# Designing a minibinder for a retroviral aspartyl protease from Chamaesiphon

Target sequence: MFHFKYVDLGAGLPPAPIVMLTVYPPEWERATTGELCYSCTAFLDTGSDCTLLPLEAISVLNLTTFKANAAIVGVGGGQMQGLGCYVDLGIGTRHFAAIRAYACGLENLNGHAIIGRDVLNQCLVEFDGLVGEVRL

Starting binder: PSPEDEAEGRREYLENAARRYARVGIPVPASALRTPAVLRRFILETLEAGLRDPRKRRTSRRMLRAFLARR

All structures and binding effects here are model predictions, and experiments might show something different.

## Round 1: A17N + R20N

What happens with two asparagines in the binder's first helix?

Prediction: Affinity falls. Asn17 gains a hydrogen bond to target Thr64, and Asn20 keeps one. However, binder Arg20 also formed a salt bridge with target Glu29 and bonded to the Asn62 backbone, links that the shorter, neutral asparagine loses. Neither substitution is carried forward.

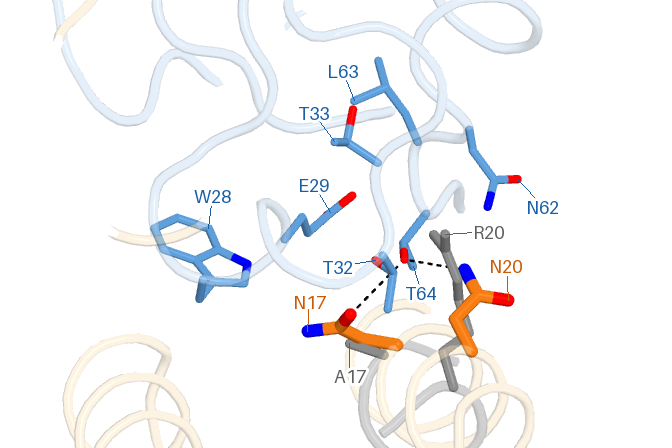
A17N + R20N near target Glu29, Asn62 and Thr64, with old side chains gray, new ones orange and target residues blue. Only one of the repeated predictions is pictured each time, with dashes for its possible hydrogen bonds; the text follows the consensus of the predictions, so the two can differ.

## Round 2: E12R

How does reversing a charge in helix 1 fare?

Prediction: The variant is inferior by the score. Binder Glu12 rests against target Phe66 and Lys67 and hydrogen-bonds to the Lys67 backbone, whereas arginine only grazes them. A positive charge may sit poorly beside that lysine, and Glu12 stays.

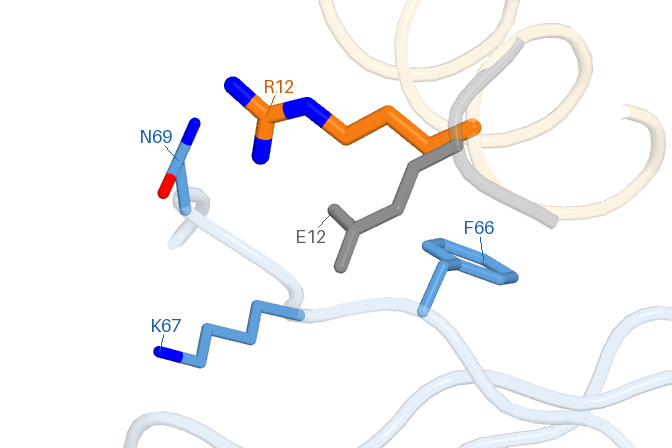
E12R beside target Phe66, Lys67 and Asn69.

## Round 3: N16L + M63L

What do leucines in helices 1 and 3 do?

Prediction: Affinity falls sharply, and the binder cannot be placed reliably. Its Asn16 hydrogen-bonded to the target's Thr65 backbone, which a leucine side chain cannot do, and its Met63 lay against target Ala31. Either change could be responsible, and both are dropped.

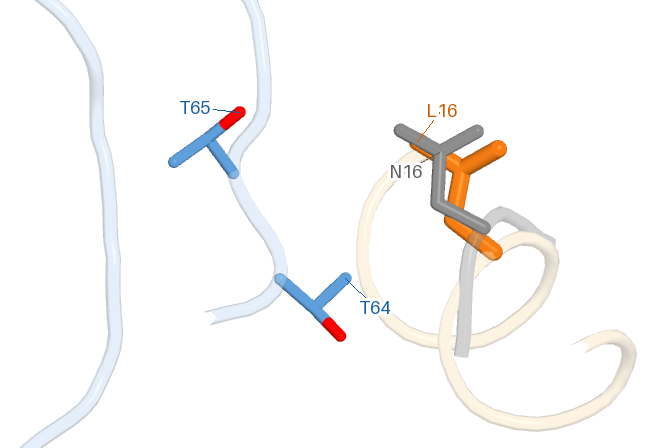
N16L near target Thr64 and Thr65.

## Round 4: R10E + F67M

What follows from a charge reversal in helix 1 and a methionine in helix 3?

Prediction: Affinity rises, making this the best design so far. Glu10 removes the positive charge that binder Arg10 held near target Arg100. Flexible Met67 keeps the phenylalanine's contacts with target Glu27 and Trp28, reaches Ala31 and bonds through the backbone to Arg30, while binder Ala69 loses such a bond. Reduced repulsion and a closer fit may both contribute.

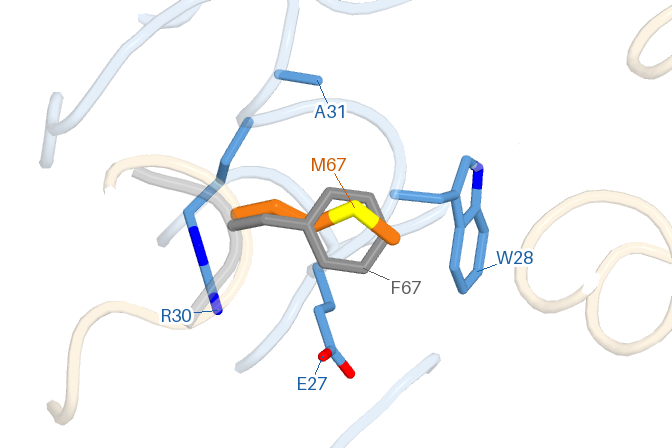
F67M among target Glu27, Trp28, Arg30 and Ala31.

## Round 5: E12F + Y13F

How do neighbouring phenylalanines affect helix 1?

Prediction: The result is far inferior by the score, with no dependable binding arrangement. Binder Tyr13 hydrogen-bonded to target Trp28 and Glu29 while nestling against Thr64, Phe66 and Tyr86. Phenylalanine lacks its hydroxyl, and also lacks the carboxylate of binder Glu12. Losing these polar groups is a plausible cause, and both original residues remain.

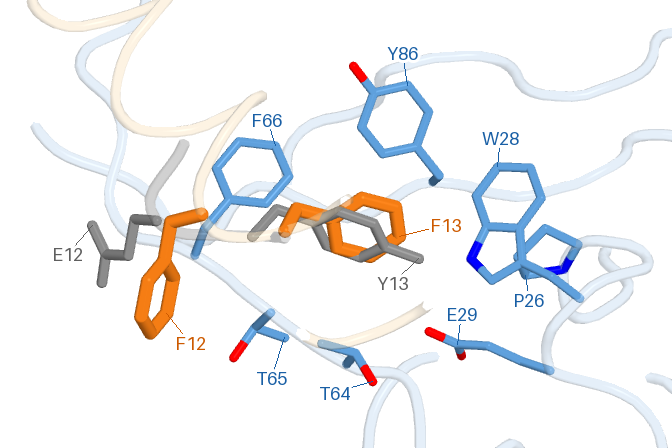
E12F + Y13F near target Trp28, Glu29, Phe66 and Tyr86.

## Round 6: E6I + A66P

What about isoleucine in helix 1 with proline in helix 3?

Prediction: The pair is superior by the score and joins the best design so far. Ile6 touches target Arg100 and bonds to it through the backbone, just as glutamate did. Pro66 retains alanine's backbone bond to target Arg30 and its contact with Gly34, and now leans on Arg30 too. Binder Glu10 also gains a hydrogen bond to target Tyr86. The credit cannot be divided between the substitutions.

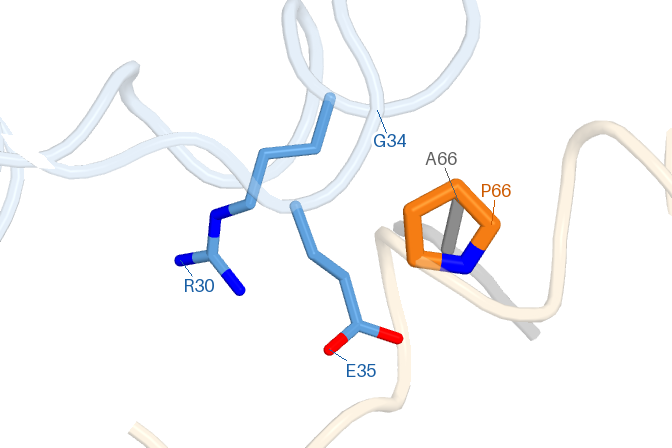
A66P beside target Arg30, Gly34 and Glu35.

## Round 7: P1I

Does isoleucine at the binder's N-terminus make a difference?

Prediction: Affinity is essentially unchanged. Ile1 settles against target Tyr102, which proline only brushed, but binder Ile6 and Tyr13 lose packing against target Arg100 and Glu29, respectively. These effects may cancel, and Pro1 stays.

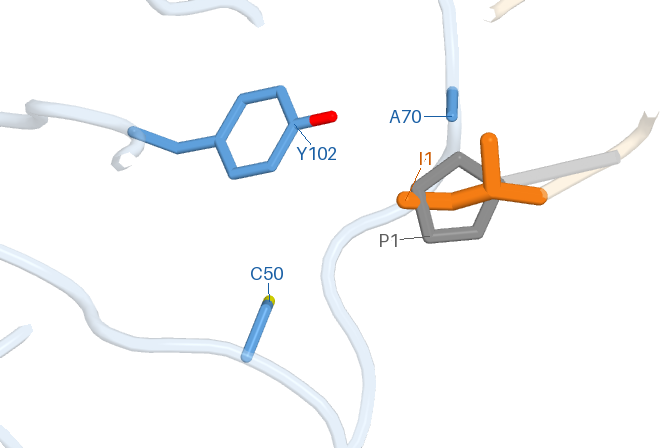
P1I near target Cys50, Ala70 and Tyr102.

## Round 8: E12D + R71K

What comes of two swaps that preserve charge?

Prediction: Affinity rises, and both enter the best design so far. In helix 1, the shorter Asp12 keeps the contact with target Phe66 and the bond to the Lys67 backbone, though it no longer packs against Lys67. At the binder's tail, arginine lay against target Tyr24, and Lys71 adds His95 and Arg30. That wider contact may help despite the like charge of Arg30, but neither substitution is tested alone.

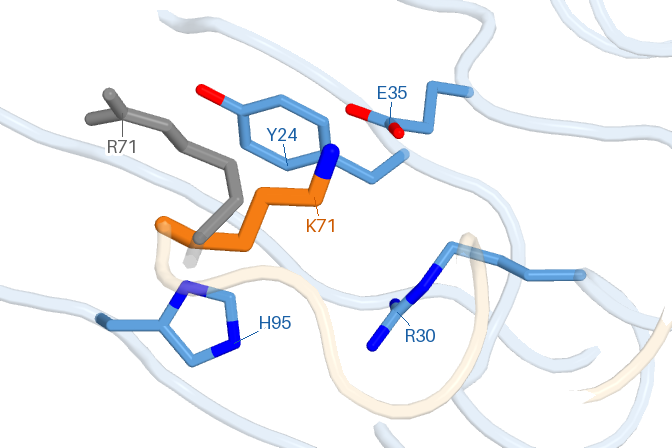
R71K among target Tyr24, Arg30, Glu35 and His95.

## Round 9: Y21N + M67V

How do smaller side chains fare in helices 1 and 3?

Prediction: Affinity drops steeply. Binder Tyr21 lay against target Trp28 and Thr32 and bonded to the Trp28 backbone, while Asn21 makes no lasting contact. Val67 still touches target Glu27 but gives up methionine's hold on Arg30 and Ala31. Both side chains seem too short for this target helix, and neither is kept.

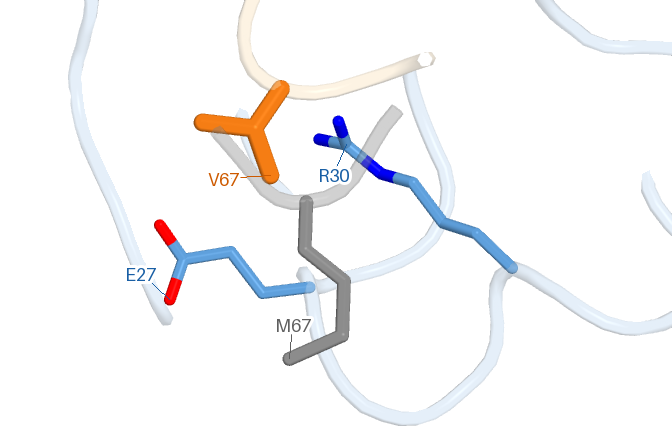
M67V near target Glu27 and Arg30, with the old binder laid onto the new pose.

## Round 10: I6Y + L39V

What if a residue grows in helix 1 while another shrinks in helix 2?

Prediction: This design is much inferior by the score and is set aside. Tyr6 meets target Arg100 as isoleucine did, but Val39 loses leucine's contact with target Trp28, and binder Tyr21 loses its packing there too. Poorer cover of the tryptophan is a likely explanation, although Tyr6 may share the blame.

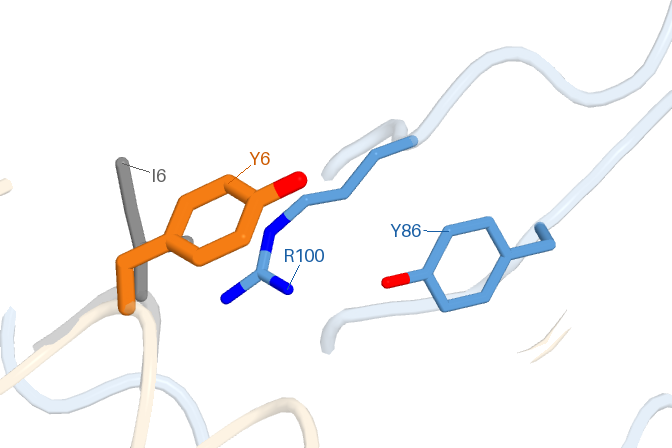
I6Y beside target Tyr86 and Arg100.

## Round 11: V24L

What does one extra carbon at position 24 in helix 1 do?

Prediction: Affinity falls a long way, so Val24 stays. Leucine presses against target Thr32, which valine scarcely reached. Meanwhile, binder Tyr21 and Leu39 lose their packing against target Trp28, and binder Pro66 loses its bond to Arg30. The added bulk may nudge the binder away from more valuable contacts.

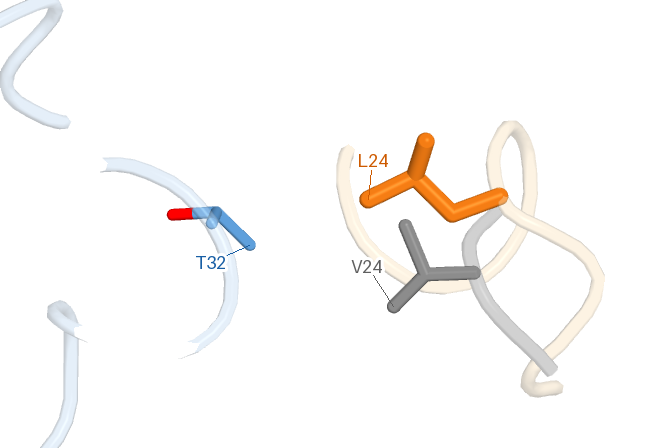
V24L beside target Thr32.

## Round 12: M67A

How does the binder respond to alanine at position 67 in helix 3?

Prediction: The score marks it as far inferior, and methionine is retained. Met67 spanned target Glu27, Arg30 and Ala31, while alanine only skims Arg30 and His95. Binder Tyr13, Pro36 and Leu39 all lose packing against target Trp28, and new contacts from binder Ile43 and Leu44 do not compensate. The long side chain appears to help seat the whole binder.

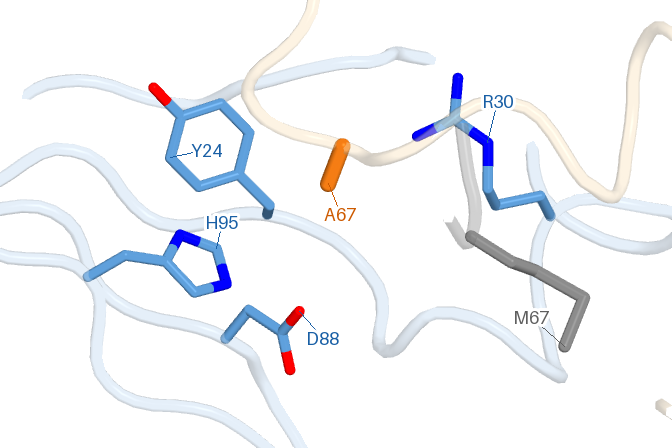
M67A near target Tyr24, Arg30 and His95, with the old binder laid onto the new pose.

## Round 13: Y21F

What is the effect of removing the hydroxyl from binder Tyr21?

Prediction: Affinity rises, and Phe21 becomes part of the best design so far. The hydrogen bond to the target's Trp28 backbone disappears, but the ring still lies against Trp28 and Thr32, and binder Val24 now packs against Thr32 as well. Together with round 9, this suggests that the ring matters more here than a polar group.

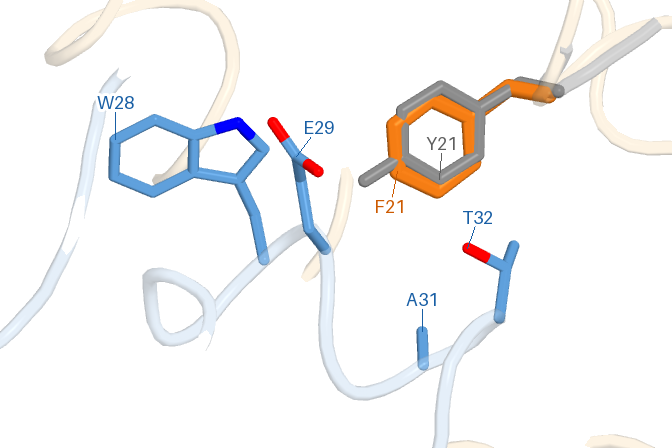
Y21F among target Trp28, Glu29, Ala31 and Thr32.

## Round 14: D12E + L47F

What happens when glutamate returns to helix 1 and phenylalanine enters helix 2?

Prediction: Affinity falls markedly, and both are discarded. Glu12 keeps aspartate's contacts and packs against target Lys67 again, while Phe47 reaches target Ala31, which leucine hardly touched. Yet binder Val24 and Ala69 lose contact with target Thr32 and Glu35, and binder Met67 loses its bond to Arg30. Crowding by the ring is possible, but the contacts do not settle the cause.

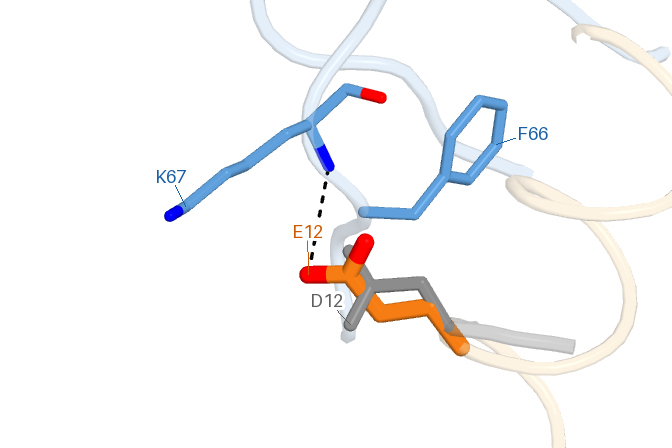
D12E beside target Phe66 and Lys67.

## Round 15: A17G

Does the methyl group of binder Ala17 matter?

Prediction: Glycine is inferior by the score, so alanine stays. Both residues only brush target Thr64, so direct contact explains little. Glycine's flexibility may weaken helix 1, and binder Leu39 also slips off target Trp28.

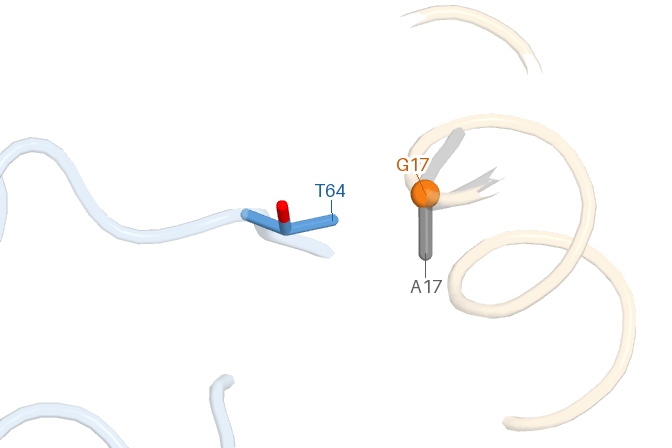
A17G near target Thr64.

## Round 16: R20Q

How does glutamine compare with arginine at position 20 in helix 1?

Prediction: Affinity falls greatly, and Arg20 remains. Arginine hydrogen-bonds to target Asn62, including its backbone, and to Thr64, whereas Gln20 merely rests against target Thr32. Binder Ile6 and Pro66 also lose their backbone bonds to the target. As in round 1, a shorter, neutral side chain seems unable to replace arginine's reach.

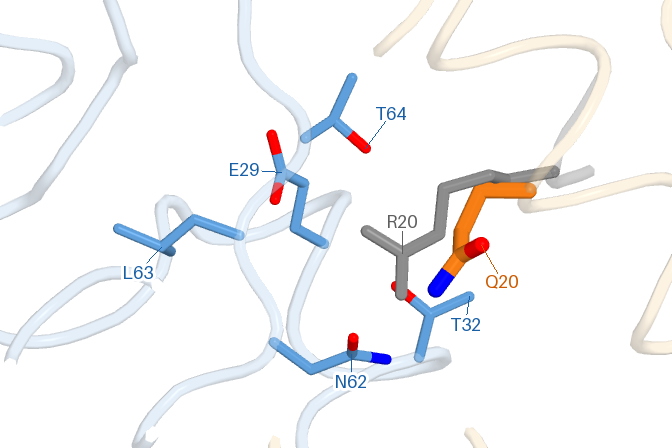
R20Q among target Glu29, Thr32, Asn62 and Thr64.

## The final design

The best design comes from round 13 and carries E6I + R10E + E12D + Y21F + A66P + F67M + R71K. It is far superior to the start by the score, and its interface is predicted with confidence.

Final sequence: PSPEDIAEGERDYLENAARRFARVGIPVPASALRTPAVLRRFILETLEAGLRDPRKRRTSRRMLRPMLARK

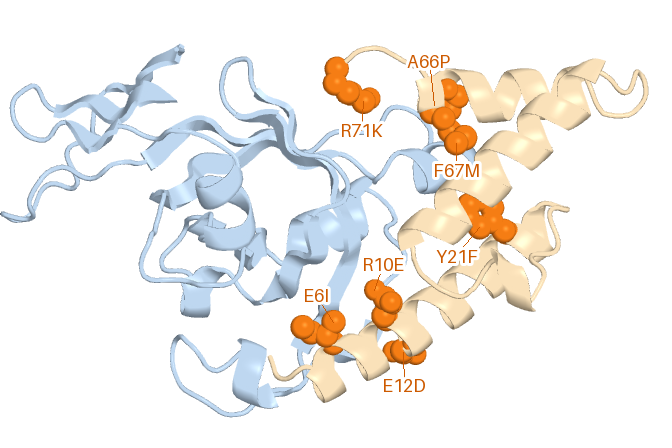
The final complex, with the target pale blue, the binder pale orange and side chains that differ from the start as orange spheres.

## What this target wants from a binder

The predictions favor a binder that wraps the target helix from Glu27 to Thr32. Binder Tyr13, Phe21, Pro36, Leu39 and Arg40 surround Trp28, with Arg40 also forming a salt bridge to Glu27. Position 21 suits a nonpolar ring, and position 67 a long, flexible methionine.

Along target Asn62 to Lys67, the favored binder side chains are hydrogen bonders: an acid at 12, asparagine at 16 and, most clearly, arginine at 20. The hydroxyl of binder Tyr13 also looks worth keeping. Ile6, Glu10, Pro66 and Lys71 belong to the favored design, though each arrives in a paired substitution.

The predictions disfavor a positive charge at binder position 12, glycine at 17, extra bulk at 24 and short side chains at 20 or 67. A new contact is a poor trade when it comes with a looser grip on target Trp28 and Arg30.